Interviewer: The target is DNA primase/polymerase bifunctional N-terminal domain-containing protein.

Target sequence: MKSFPAALAERPRWVRRTAAKRPITTRWQPASSTDPATWTTYEAAKSSSAGAGLGFVLGDGIGCWDLDHCISDGVLAPWAREFIEGFGFPILVEVSQSGEGVHVFVEAPEGPGRVIRDGERCIEFYSTGRYIAVTGNKLKL

Starting minibinder: MPRFARPLNRRERRAWHEAWAEFLAALNSQNATIGKGPSSDAAGDGDDGVLQIRISIPRLLQLQRQMRRRFQRLLA

Designer: All structures and binding changes here are computed predictions, not observations.

Interviewer: The first mutant makes binder edits F4V, L8Y, V50S and S56R. Strand residue Val50 touches target Gly113, Arg114 and Tyr126, Leu8 meets target Phe89, and the others make little contact.

Designer: Computed binding holds steady, so the start remains the parent sequence. Ser50 keeps only target Gly113 while Tyr8 adds target Glu107, perhaps offsetting the loss.

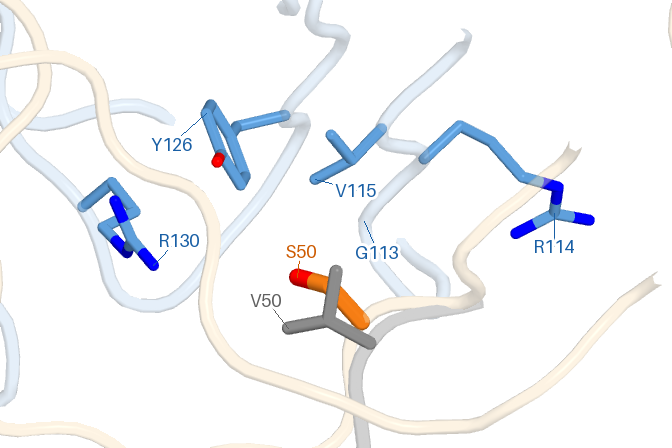
V50S near target Gly113, Arg114 and Tyr126, with the old side chain gray, the new orange and target residues blue. Only one of the repeated predictions is pictured each time, with dashes for its possible hydrogen bonds; the text follows the consensus of the predictions, so the two can differ.

Interviewer: What about L8M and L24M? Loop residue Leu8 rests on target Phe89, and first-helix Leu24 on target Arg114.

Designer: The calculation favors this pair, which is carried forward. Both contacts survive, while Met8 adds target Glu107 and Met24 target Phe125. Longer, flexible methionine probably reaches surface that leucine cannot.

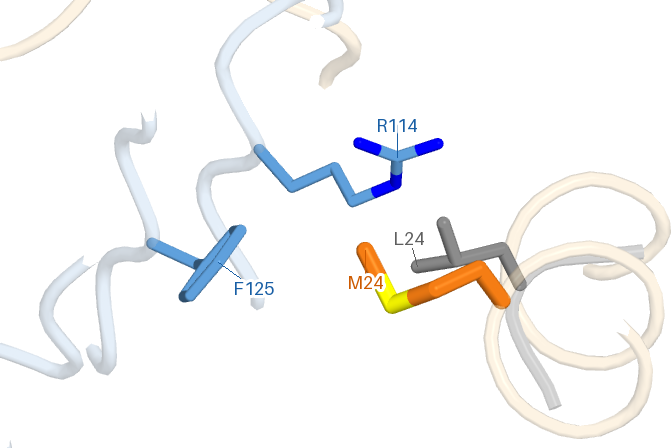
L24M beside target Arg114 and Phe125.

Interviewer: And Q52H, I57L, Q64A and R68A? Strand residue Gln52 hydrogen-bonds to target Arg117. In the second helix, Ile57 touches target Trp79, Asp118 and Arg121, Gln64 bonds to target Phe83's backbone, and Arg68 grazes target Gly86.

Designer: Computed binding goes up, making this the parent sequence. Leu57 retains target Trp79 and Asp118, and Ala68 settles against target Gly86. Both glutamine hydrogen bonds vanish, so the contacts don't readily explain the gain.

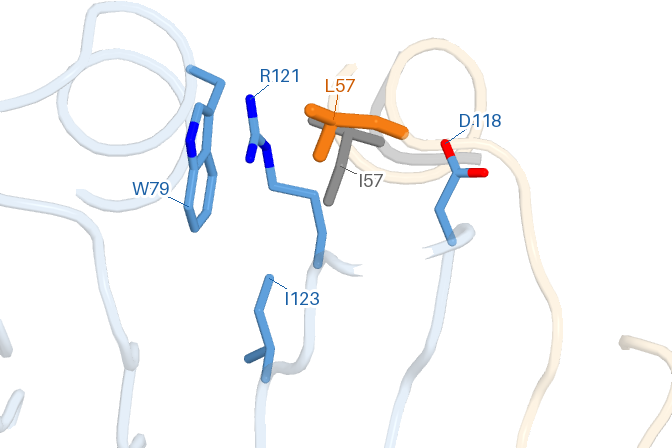
I57L among target Trp79, Asp118 and Arg121.

Interviewer: Next come D45E, L51F, H52E and I53V. Loop residue Asp45 bonds to target Ser32; the rest line the target's Pro112–Arg117 stretch.

Designer: This mutant is less likely to bind, by the model. Backbone pairing persists and Glu52 gains a salt bridge to target Arg117, but shorter Val53 loses target Arg114, possibly loosening the strand's packing.

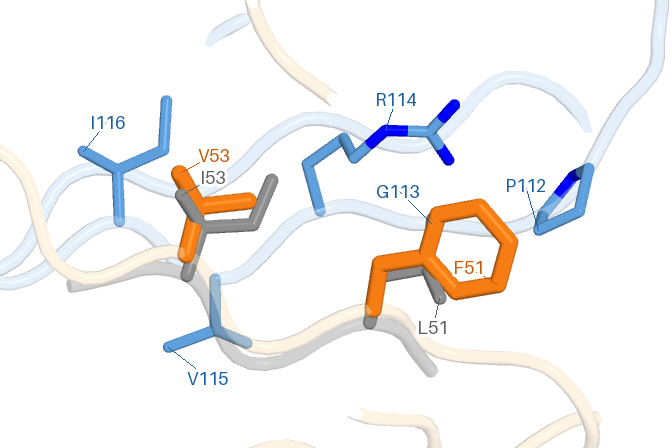
L51F and I53V along target Pro112 through Ile116.

Interviewer: How do W20M and V50A fare? First-helix Trp20 nestles among target Trp65, Phe87, Val106, Ala108, Pro109 and Phe125; Val50 touches target Gly113 and Arg114.

Designer: They are expected to hurt. Met20 loses target Val106, Ala108 and Pro109, and Ala50 loses target Arg114. Methionine probably cannot fill this hydrophobic site as tryptophan's broad rings do.

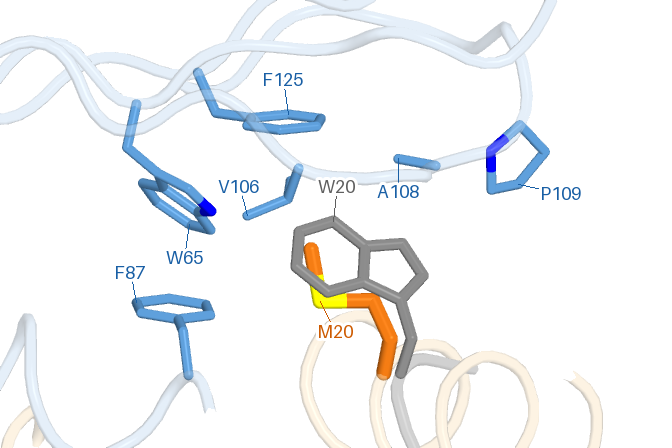
W20M amid target Trp65, Phe87, Val106 and Phe125.

Interviewer: Suppose W20M accompanies G37P and A43V, at loop positions that skim target Arg130?

Designer: The predicted effect is negative. Pro37 contacts target Arg130 and Val43 pairs backbones with target Tyr131, but Met20 keeps only target Phe87. Lost hydrophobic packing plausibly outweighs the loop's gains.

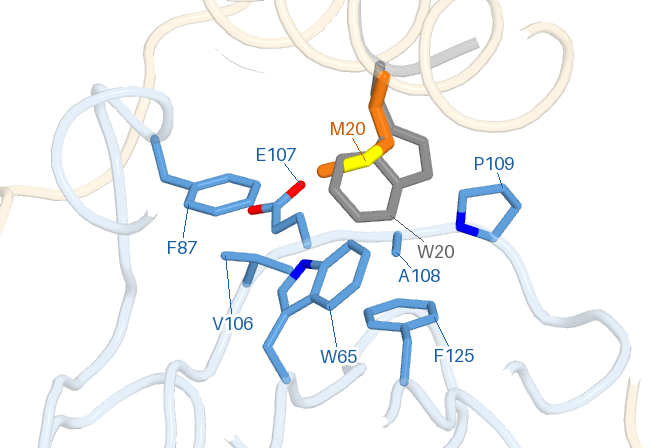
W20M with target Phe87, Ala108 and Pro109.

Interviewer: And A43V with F4I? Loop residue Phe4 lies against target Pro90, while Ala43 brushes target Arg130 and Tyr131.

Designer: The model sees little difference, so neither is kept. Ile4 shifts to target Ile91, apparently an even trade, and Val43 makes no bond to target Tyr131 here.

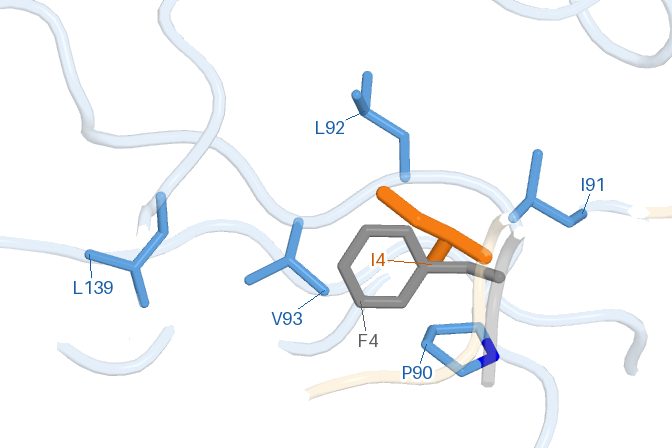
F4I near target Pro90 and Ile91.

Interviewer: What of D41Y and L60I? Loop residue Asp41 salt-bridges target Lys21 but sits near target Asp66. Second-helix Leu60 touches target Phe83 and Ile116.

Designer: The predicted effect is neutral, and the parent sequence stands. Tyr41 still touches target Lys21, and Ile60 keeps only target Phe83. Removing the charge ends both an attraction and a repulsion, which may cancel.

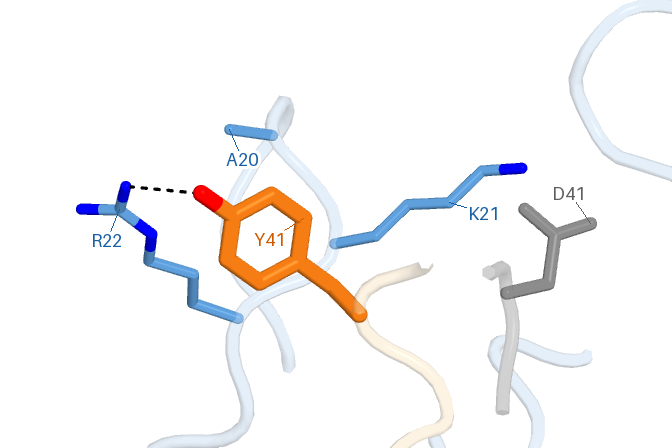
D41Y near target Lys21, with the old binder overlaid on the new pose.

Interviewer: What happens with M24L and G44Y? Met24 rests against target Arg114 and Phe125, and loop residue Gly44 lightly touches target Ser33, Gly129 and Arg130.

Designer: The pair is expected to hurt. Leu24 keeps target Arg114 but loses target Phe125, and Tyr44 finds no lasting partner. Leucine's shorter reach may be responsible, or bulky tyrosine may disturb a loop suited to flexible glycine.

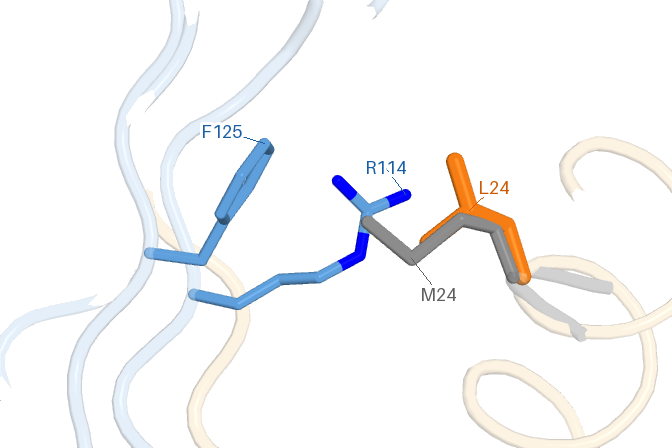
M24L beside target Arg114 and Phe125.

Interviewer: Take E12F, H17R, D41F and R65K. On the helices, Glu12 touches target Phe89, His17 bonds to target Glu107, and Arg65 pairs with target Glu82. Asp41 bridges to target Lys21.

Designer: Computed binding goes down. Arg17 and Lys65 make salt bridges with the same partners, but Phe41 moves to target Asp66 and binder Phe4 and Met8 lose contacts. Those losses may contribute, though no edit is isolated.

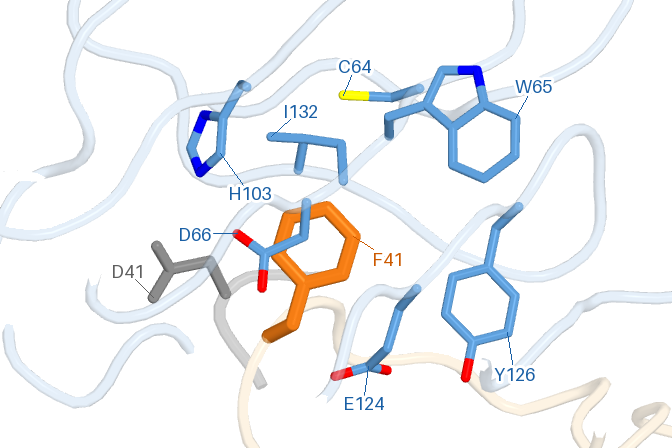
D41F near target Asp66, His103 and Glu124.

Interviewer: What if W20M joins R54D and A68R? Trp20 fills its hydrophobic site, strand residue Arg54 grazes target Arg117, and Ala68 meets target Gly86.

Designer: The calculation disfavors it. Binder positions 54 and 68 keep their contacts, whereas Met20 holds only target Phe87. Losing tryptophan is again the likeliest cause.

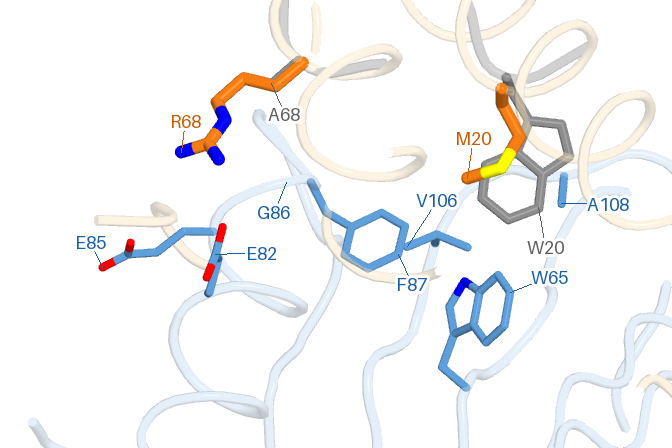
W20M and A68R near target Trp65, Gly86 and Phe87.

Interviewer: How about M8Q, E12A, P38R and V50A? Met8 and Glu12 cover target Phe89, loop residue Pro38 engages target Val115 and Arg130, and Val50 touches target Gly113 and Arg114.

Designer: By the model, binding becomes less likely. Gln8 and Ala12 make no lasting contact, Arg38 only skims the surface, and Ala50 loses target Arg114. Scattered packing losses probably add up.

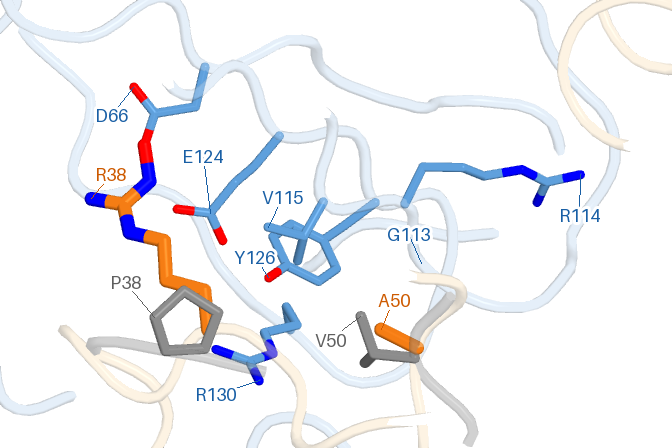
P38R and V50A near target Arg114, Val115 and Arg130.

Interviewer: Consider N28D, A43V and G49L. First-helix Asn28 hydrogen-bonds to target Arg114, Ala43 brushes target Tyr131, and strand residue Gly49 hardly reaches target Pro112.

Designer: These are expected to help, and they enter the parent sequence. Asp28 salt-bridges target Arg114, Val43 packs and pairs backbones with target Tyr131, and Leu49 stays peripheral. The charge pair may matter, since earlier mutants containing A43V show no predicted gain, but credit cannot be separated.

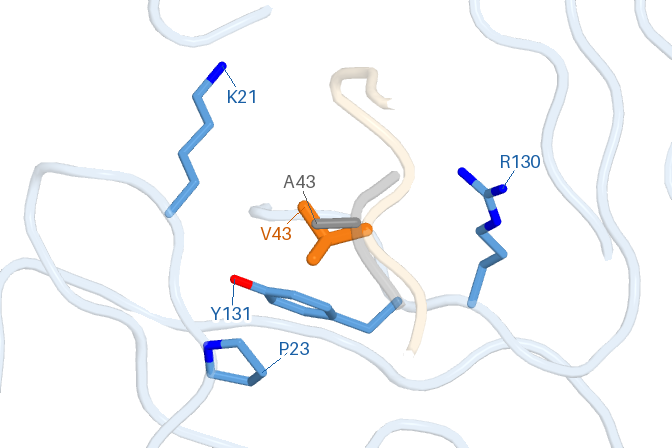
A43V beside target Arg130 and Tyr131.

Interviewer: And I55S with L61Y? Ile55 pairs backbones with target Arg117; second-helix Leu61 touches target Trp79, Glu82 and Phe83.

Designer: Their predicted effect is negative. Those contacts persist, and Tyr61 adds a bond to target Trp79's backbone. Binder Trp16 loses target Phe87, but contacts at the edited sites offer no explanation.

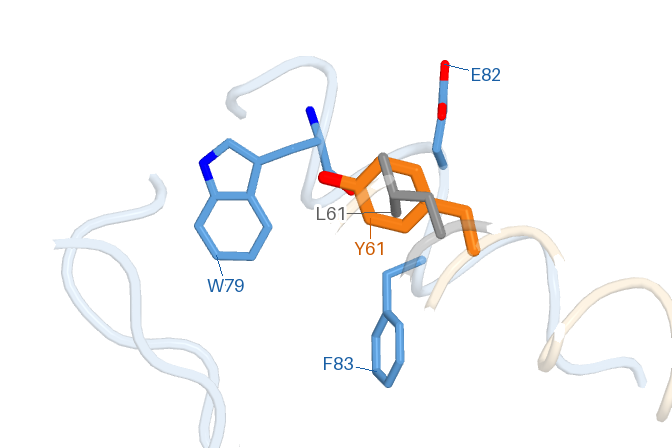
L61Y against target Trp79, Glu82 and Phe83.

Interviewer: What about P58N and L60F in the second helix? Pro58 grazes target Asp118, and Leu60 now touches just target Phe83.

Designer: Computed binding is about level, so neither is retained. Asn58 has no stable partner, while Phe60 adds target Trp65, Ile116 and Ile123. Extra contact alone apparently isn't enough.

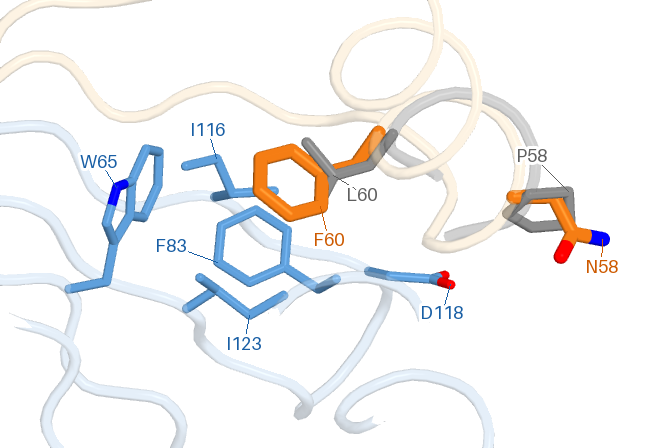
L60F and P58N near target Trp65, Phe83 and Asp118.

Interviewer: And R3N, H17R, S40G and R54P? His17 bonds to target Glu107 and loop residue Ser40 to target Glu124; both arginines are peripheral.

Designer: The calculation is indifferent, leaving the parent sequence in place. Arg17 salt-bridges target Glu107, perhaps compensating for hydrogen bonds lost at binder positions 40 and 53.

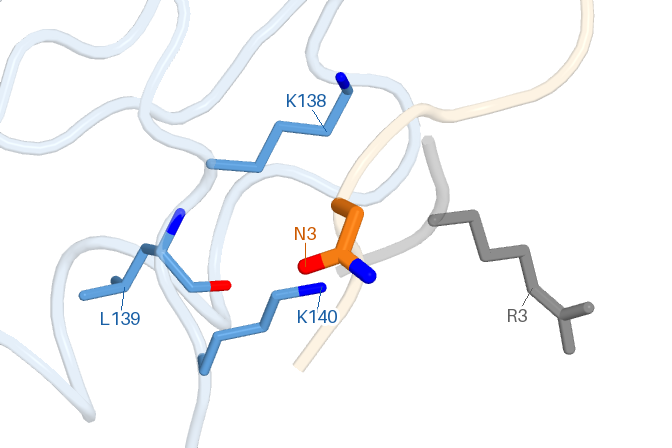
R3N near target Lys138, with the old binder overlaid on the new pose.

Interviewer: Which design comes out best?

Designer: The one carrying L8M, L24M, N28D, A43V, G49L, Q52H, I57L, Q64A and R68A. The calculation favors it far above the start, with a confidently predicted interface.

Its sequence: MPRFARPMNRRERRAWHEAWAEFMAALDSQNATIGKGPSSDAVGDGDDLVLHIRISLPRLLQLARQMARRFQRLLA

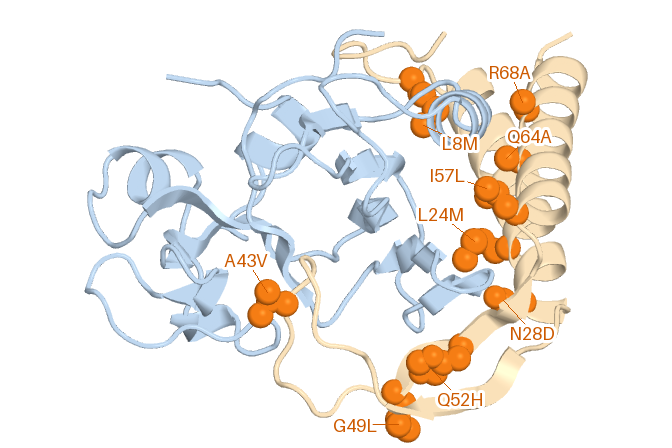
The final complex, with the target pale blue, the binder pale orange and changed side chains as orange spheres.

Interviewer: What does this target want from a binder?

Designer: The predictions favor hydrophobic helix faces: binder Trp16 and Trp20 around target Phe87 and Val106, and leucines at binder 57, 60 and 61 over target Trp79 and Phe83. Alongside, binder Leu51, Ile53 and Ile55 pair backbones with target Gly113, Val115 and Arg117. Methionines at binder 8 and 24 are favored together, as is a combination including an acid at 28 facing target Arg114 and valine at 43 against target Tyr131.

The predictions argue against shrinking binder Trp20, Val50 or Ile53, or uncovering target Phe89, although those edits always come with others and a mutant containing V50S is neutral. An added salt bridge or hydrogen bond does not reliably repay lost packing.